# Nanobody substitutions against a Nonomuraea crystallin-domain protein

The target is a Streptomyces killer toxin-like beta/gamma crystallin domain-containing protein from Nonomuraea, possibly represented here by a single domain. The binder is a 118-residue nanobody.

Target sequence: MRKRSATLAAAAFALGFTGLTATPALAIDNVVCRDGAGFTEIHNEKRHCFANAGSADVYIADVYKINAGNNNITIIYGEYPNQNHNFKSIQINKWGEETFNPRIFVQDVIIK

Starting binder sequence: QVQLVESGGGLVQAGGSLRLSCAASGSTSSILQMGWYRQAPGKERELVAAIRTFSGRTYYADSVKGRFTISRDNAKNTVYLQMNSLKPEDTAVYYCAALTTTYSDNYWGQGTQVTVSS

This is the structural model for those sequences.
Amino acid sequence: MRKRSATLAAAAFALGFTGLTATPALAIDNVVCRDGAGFTEIHNEKRHCFANAGSADVYIADVYKINAGNNNITIIYGEYPNQNHNFKSIQINKWGEETFNPRIFVQDVIIK
Amino acid sequence: QVQLVESGGGLVQAGGSLRLSCAASGSTSSILQMGWYRQAPGKERELVAAIRTFSGRTYYADSVKGRFTISRDNAKNTVYLQMNSLKPEDTAVYYCAALTTTYSDNYWGQGTQVTVSS
Repeated sequence: MRKRSATLAAAAFALGFTGLTATPALAIDNVVCRDGAGFTEIHNEKRHCFANAGSADVYIADVYKINAGNNNITIIYGEYPNQNHNFKSIQINKWGEETFNPRIFVQDVIIK
Repeated sequence: QVQLVESGGGLVQAGGSLRLSCAASGSTSSILQMGWYRQAPGKERELVAAIRTFSGRTYYADSVKGRFTISRDNAKNTVYLQMNSLKPEDTAVYYCAALTTTYSDNYWGQGTQVTVSS
């Protein structure tokens, strides 16, 4: 039920194709959120959680808050809630939090 | 720092084509994305096309889809914008942009004028 993304952990070694050819790192995963797990979290009306080093194209609109969790992250985003205008980046250090008003459109999550 | 140098702008008749080039130099390993924005007089700068440097994934504004193509030469840190089927409304200053890990905004080139006459 909560594990609707059944392709997450179990498929990690089966999928080897991220957006990063030739990368030796595990693919970044959209995972079931768990308090205290140290996941990177992206918040709109839902809570979206990510683990493991890598890069994901996520396309999450209306984001008001990002928690880095136990990760140093880079986010590529558009300044407007649901449009790809004026792409920007932000680096958020481990355990850092950034809030956004107006809300943003997150394009990529990069966990180092 | 990243420096961007554009070339290829000019005057062209409607229906014609132009190819813009942008060469990046400096701290180019920090570049996440390169792209093209344009600004017509009295209007806000708008994104035209972008390409992620590591995945090669592209983005296009709806107004240019099917007519413009962005591409990248990895070895030379250079991006190109092939502009086909040009229309008078494509007239603008075109700016190369690079998004990096070291600065939250784009680095910008000086801009190159594209003028499409009817």

The target site combines strand residues, including Asp57, Ile76, Lys88, Ser89, Gln91 and Asp108, with loop residues His85 to Phe87 and Lys112. Numbering is sequential along each chain and follows no antibody scheme.

All structures and binding effects here are computed predictions, not experimental findings. Each candidate is built from and compared with the baseline, the best design so far.

## CDR1, CDR2 and the surface around target Phe87

Phe54Met replaces a CDR2 ring that rests against target Ser55. Its predicted effect on binding is neutral, and the baseline stays. The methionine finds no stable partner, while binder Tyr59 gains packing and a hydrogen bond with target Tyr59. The ring's contact may be minor, or its loss compensated.

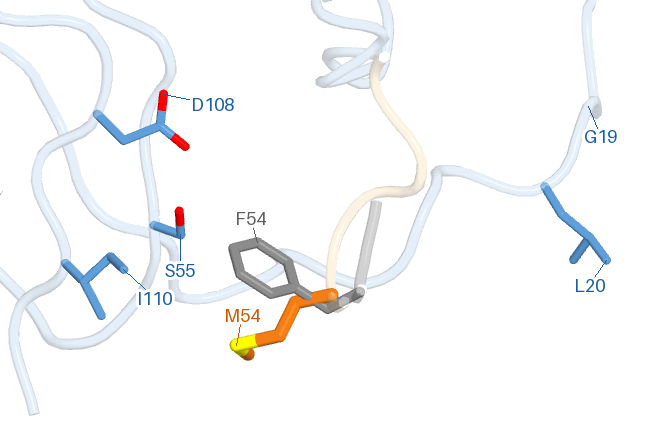
Phe54Met is shown near target Ser55, Asp108 and Ile110, with the old side chain gray, the new one orange and target residues blue. Each close-up shows one of several predicted models, with close polar atoms joined by dashes; some don't hold up in repeat predictions, and the text doesn't count them.

Leu32Ser shortens a CDR1 side chain that lies against target Ile76. The variant shows reduced predicted binding and is dropped. Its position on the target is uncertain, but a small polar serine probably cannot cover the isoleucine as leucine does.

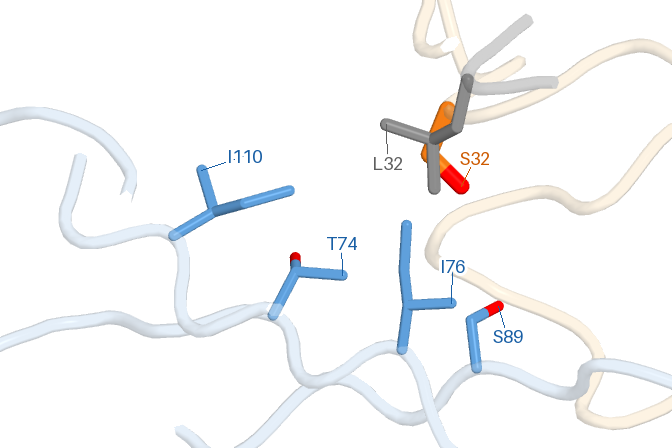
Leu32Ser is shown with target Thr74, Ile76, Ser89 and Ile110.

Leu99Asn, Asp105Arg and Asn106His alter CDR3. The leucine contacts target Ile76 and Phe87 through Ser89, the aspartate pairs with target Lys88, and the asparagine hydrogen-bonds to the target Phe87 backbone. The set is expected to lower affinity sharply and is discarded. No reliable binding arrangement emerges. Lost hydrophobic packing and repulsion from the lysine are both plausible causes.

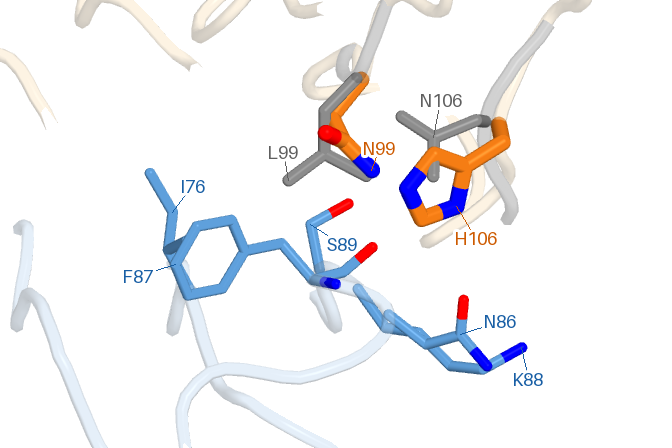
Leu99Asn and Asn106His are overlaid on the baseline pose near target Ile76, Phe87 and Lys88.

Phe54Thr puts a small polar residue in place of the ring beside target Ser55. The computed verdict is neutral, leaving the baseline unchanged. Threonine, like methionine, makes no lasting contact, suggesting that the ring contributes little in the starting design.

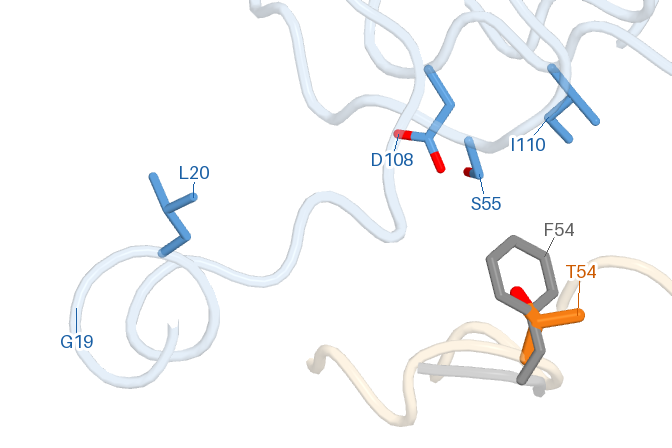
Phe54Thr is shown with target Ser55, Asp108 and Ile110.

Tyr59Gln and Leu99Tyr change two binder residues that meet target Phe87, the first also touching target Asn84. The variant shows greatly reduced modelled binding and is dropped. It cannot be placed with confidence. Tyrosine may crowd the space that leucine fills, although the glutamine could also contribute.

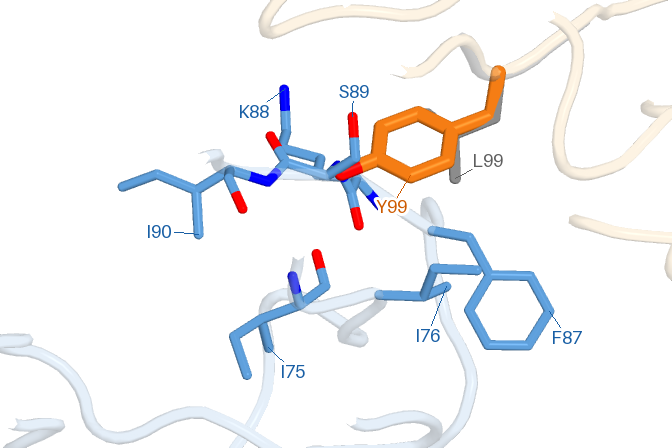
Leu99Tyr is overlaid on the baseline pose near target Ile76, Phe87 and Ser89.

Leu32Ile, Arg52Lys and Asn106Asp span all three CDRs. The leucine and arginine lie against target Ile76, the arginine forms a salt bridge with target Asp108, and the asparagine bonds to the target Phe87 backbone. The combination is expected to lower affinity greatly and is set aside. No dependable complex results, suggesting that similar chemistry or size is insufficient at one or more of these positions.

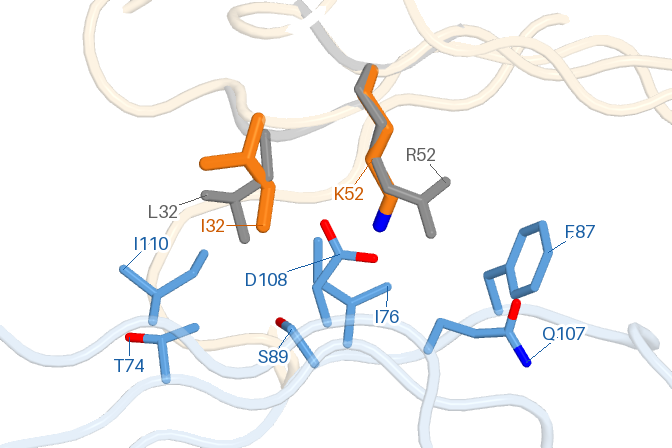
Arg52Lys and Leu32Ile are overlaid on the baseline pose near target Ile76, Gln107 and Asp108.

Tyr59Ile exchanges the CDR2 ring against target Asn84 and Phe87 for a smaller aliphatic group. The predicted effect is favorable, and this candidate becomes the baseline. Isoleucine only grazes target Phe87. Binder Leu32 now reaches target Thr74, and binder Thr101 trades its backbone hydrogen bond to target Gln91 for packing. The benefit may come from the wider interface settling differently.

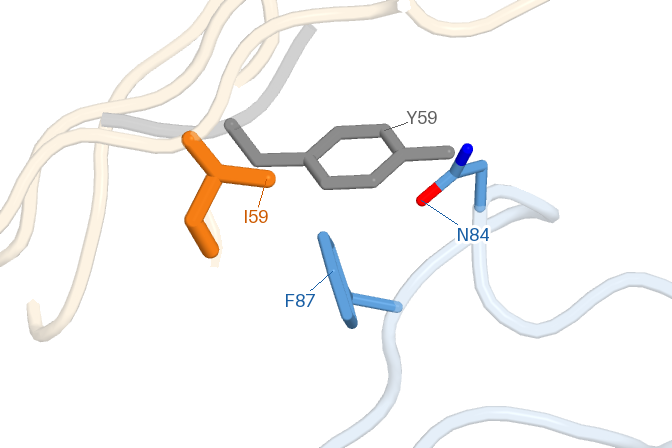
Tyr59Ile is shown with target Asn84 and Phe87.

Leu32Ser, Leu99Asn and Thr100Tyr replace both leucines on target Ile76 and a threonine whose backbone bonds to target Ser89. The variant shows much weaker predicted binding and is discarded. Its placement is unresolved. Making both leucines polar probably strips hydrophobic cover from the site, while the tyrosine's role is unknown.

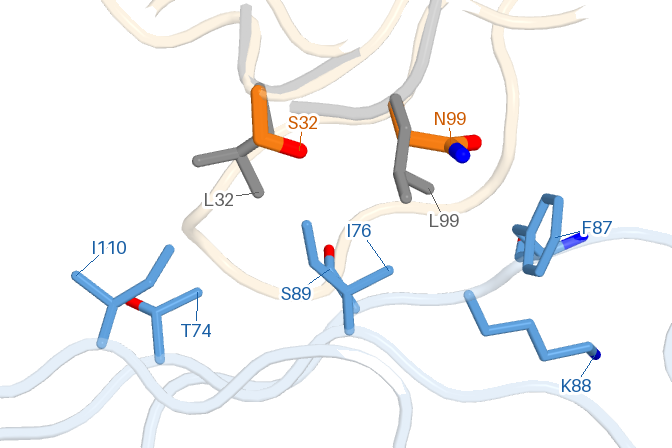
Leu99Asn and Leu32Ser are overlaid on the baseline pose near target Thr74, Ile76 and Phe87.

## The target's acidic patch and adjoining hydrophobic surface

Ser55Asn lengthens a CDR2 residue with no persistent target contact. It is expected to raise affinity and joins the baseline. Asparagine lightly touches target Ser55, Asp57 and Asp108, while binder Phe54 gains packing against target Ile76, Asp108 and Ile110. The effect may be indirect, with asparagine helping to seat the neighboring ring.

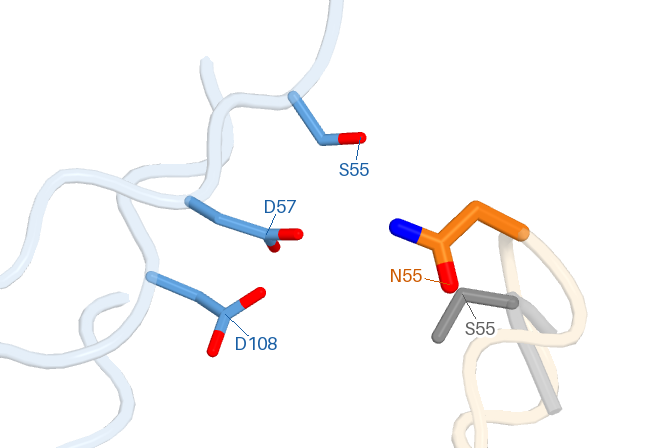
Binder Ser55Asn is shown with target Ser55, Asp57 and Asp108.

Leu32Ser and Arg57Pro replace the leucine on target Thr74 and Ile76 and a CDR2 arginine. That arginine pairs with target Asp57, hydrogen-bonds to target Tyr59 and sits near the like charge of target Arg4. The prediction is strongly unfavorable, and the baseline stands. No trustworthy pose is found. Leu32Ser is already unfavorable alone, and proline may add to the cost by removing the salt bridge and constraining the backbone.

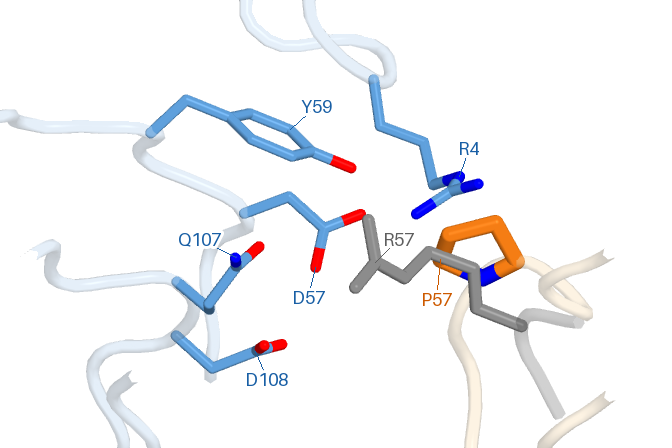
Arg57Pro is overlaid on the baseline pose near target Arg4, Asp57 and Tyr59.

Leu99Asp introduces a charge where leucine meets target Ile76 and Phe87 through Ser89. The variant shows severely reduced computed binding and is dropped. It has no well-defined placement, probably because burying a carboxylate against nonpolar side chains is costly.

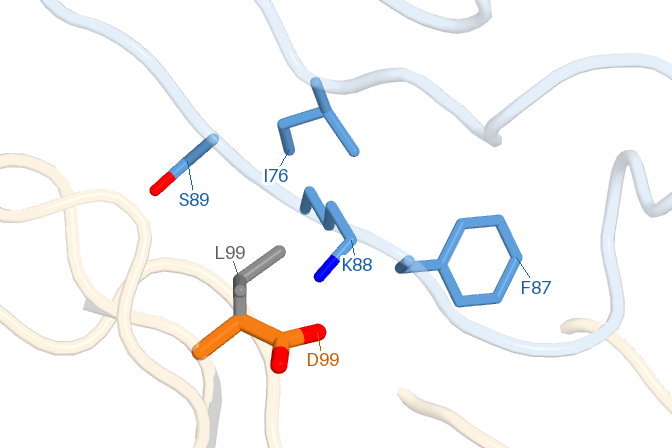
Leu99Asp is overlaid on the baseline pose near target Ile76, Phe87, Lys88 and Ser89.

Asn55Asp, Arg57Ser and Leu99Ile change the asparagine beside the target's aspartates, the arginine paired with target Asp57, and the leucine spanning target Ile76 and Phe87. They are expected to lower affinity and are not kept. The binder shifts, its new aspartate and serine engage target Arg4, and its isoleucine retains only target Phe87. Binder Gln33 and Ile59 lose that ring, and binder Leu32 loses target Thr74. New hydrogen bonds, including binder Gln33 to target Gln107, apparently fail to offset the losses.

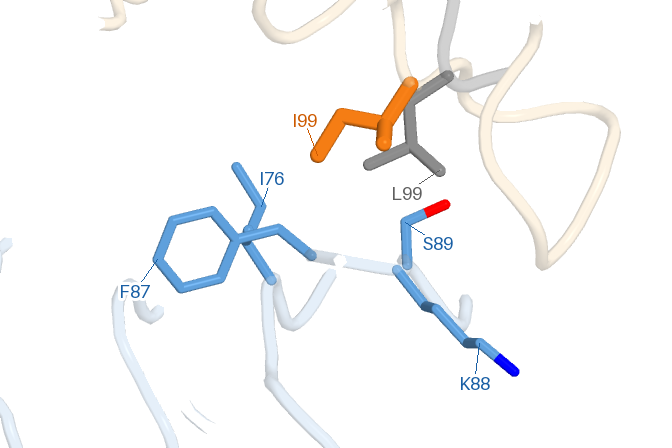
Leu99Ile is shown with target Ile76, Phe87, Lys88 and Ser89.

## CDR3 and CDR1 along the target strands

Leu32Thr and Ser104Gln replace the leucine on target Thr74 and Ile76 and a serine bonded backbone to backbone with target Ser89. The modelled effect is strongly unfavorable, and neither is retained. Glutamine keeps the backbone bond, but threonine only brushes the target. Binder Leu99, Thr101 and Tyr103 lose contacts with target Ile76, Gln91 and Ser89, respectively. Given the Leu32Ser result, the missing leucine is the likelier cause.

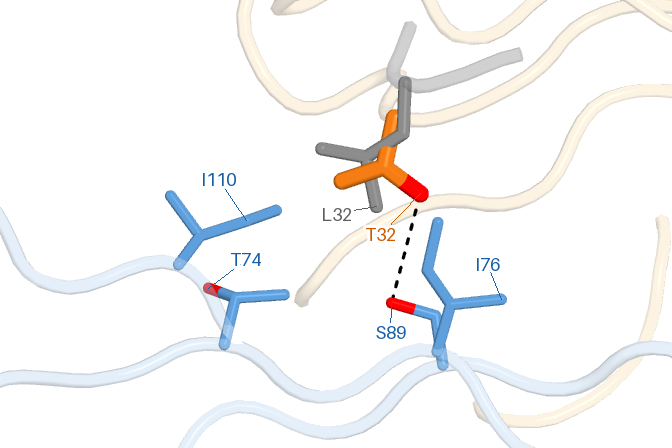
Leu32Thr is shown with target Thr74, Ile76 and Ser89.

Ser104Asn alone changes the same backbone partner of target Ser89. The variant shows essentially unchanged predicted binding, so the baseline stays. The hydrogen bond persists, presumably because it needs no side-chain atoms.

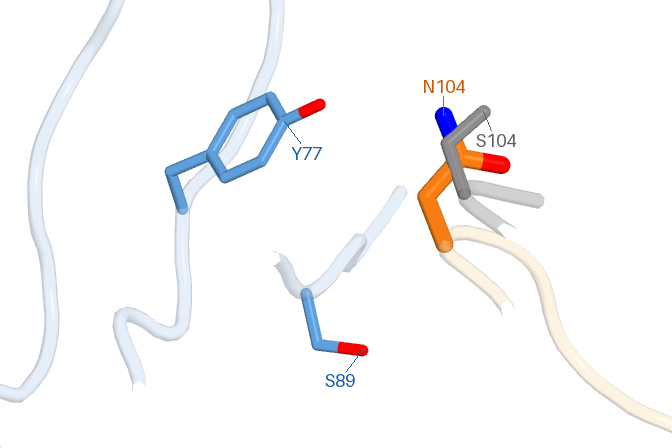
Ser104Asn is shown with target Tyr77 and Ser89.

Thr101Tyr enlarges the CDR3 residue resting on target Gln91. It is expected to lower affinity and is dropped. Tyrosine rests on the same glutamine, so the contacts do not explain the decline.

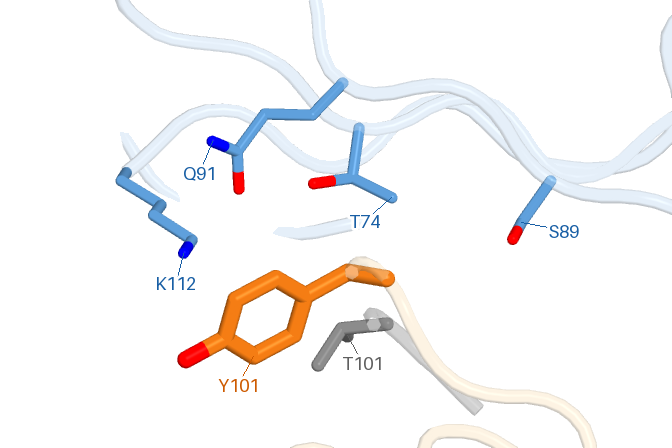
Thr101Tyr is shown with target Thr74, Gln91 and Lys112.

Tyr103Lys and Asn106Leu replace a tyrosine whose backbone bonds to target Ser89 and an asparagine that now only skims target Phe87. The prediction is favorable, and both enter the baseline. Lysine preserves the backbone bond, and leucine makes marginal contact with target Asn86 and Phe87. These small differences neither explain the gain nor assign it to either substitution.

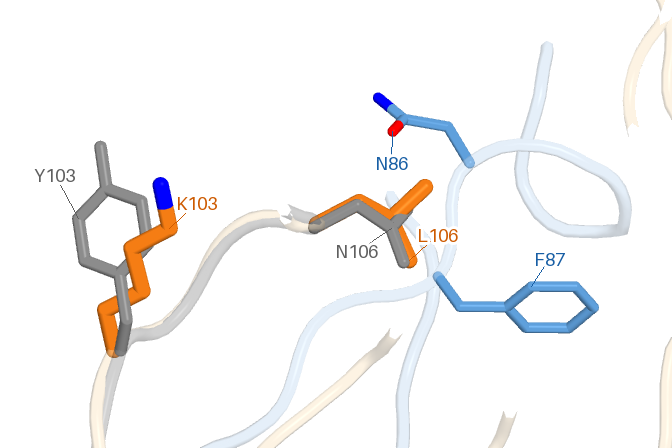
Tyr103Lys and Asn106Leu are shown with target Asn86 and Phe87.

Ser30Thr, Gln33Thr and Thr101Glu change a serine with no stable contact, a glutamine on target Phe87 and a threonine on target Gln91. The variant shows improved predicted binding and becomes the baseline. Glutamate keeps that packing on target Gln91, hydrogen-bonds to target Thr74 and forms a salt bridge with target Lys112. In the binder, Thr30 remains unengaged, Thr33 grazes target Ile76, Ala50 gains target Phe87 and Leu32 loses target Thr74. The new charge pair is a plausible cause, though no candidate isolates it.

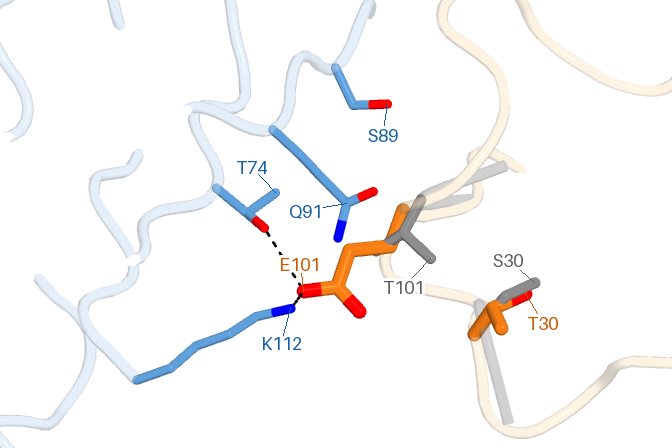
Thr101Glu and Ser30Thr are shown with target Thr74, Gln91 and Lys112.

Leu32Arg and Leu99Val replace the two leucines on target Ile76, the second of which also contacts target Phe87 through Ser89. The computed effect is strongly unfavorable, and the pair is discarded. The binding geometry is uncertain. A long charged side chain and a shortened hydrophobic one probably fit this nonpolar patch poorly.

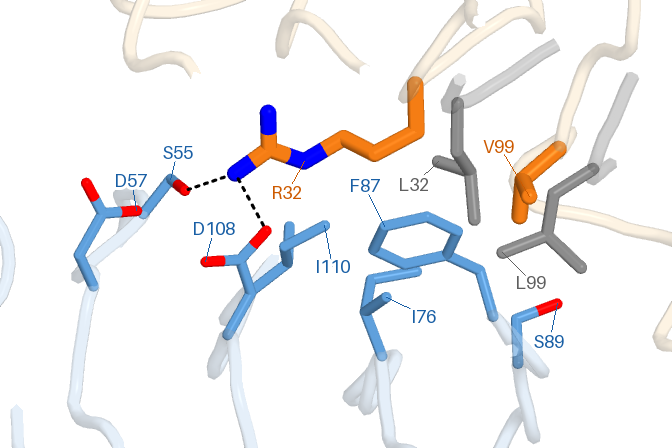
Leu99Val and Leu32Arg are overlaid on the baseline pose near target Ile76, Phe87 and Asp108.

## The interface as a whole

The best design carries Ser30Thr, Gln33Thr, Ser55Asn, Tyr59Ile, Thr101Glu, Tyr103Lys and Asn106Leu. Its predicted binding is far better than that of the starting nanobody, and its interface is modelled with confidence.

Final binder sequence: QVQLVESGGGLVQAGGSLRLSCAASGSTSTILTMGWYRQAPGKERELVAAIRTFNGRTIYADSVKGRFTISRDNAKNTVYLQMNSLKPEDTAVYYCAALTETKSDLYWGQGTQVTVSS

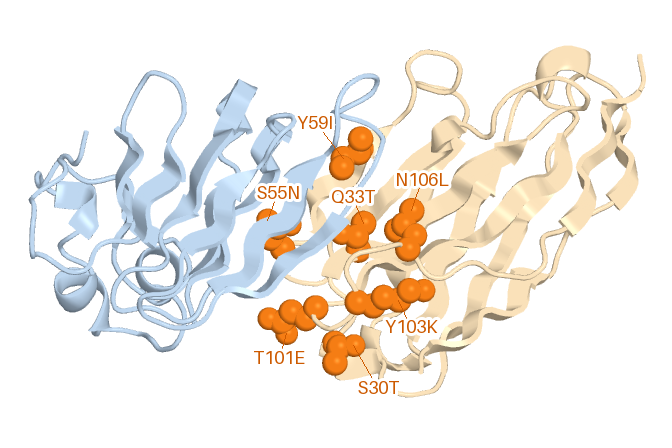
The final complex is shown with the target pale blue, the binder pale orange and side chains that differ from the start as orange spheres.

The predictions favor hydrophobic cover over target Ile76 and Phe87. Binder Leu32 and Leu99 appear central, with Leu47, Ala50 and Ile59 also meeting the target ring. Isoleucine is preferred to tyrosine at binder position 59, and asparagine to serine at 55. Binder Phe54 appears replaceable in the starting design, but is not retested after its packing broadens.

Around this patch, the favored design matches charges: binder Arg52 and Arg57 face target Asp108 and Asp57, while binder Glu101 and Asp105 face target Lys112 and Lys88. None of these pairs is tested alone. Binder positions 100, 103 and 104 hold target Ser89 through their backbones, and the latter two accept some side-chain variation.

The predictions argue most directly against serine at binder position 32, aspartate at 99 and tyrosine at 101. Every candidate that replaces Leu32 or Leu99 fares worse, even with another aliphatic residue, although those conservative substitutions occur only in combinations. The favored course is to keep both leucines and the salt bridges, and to vary the positions around them.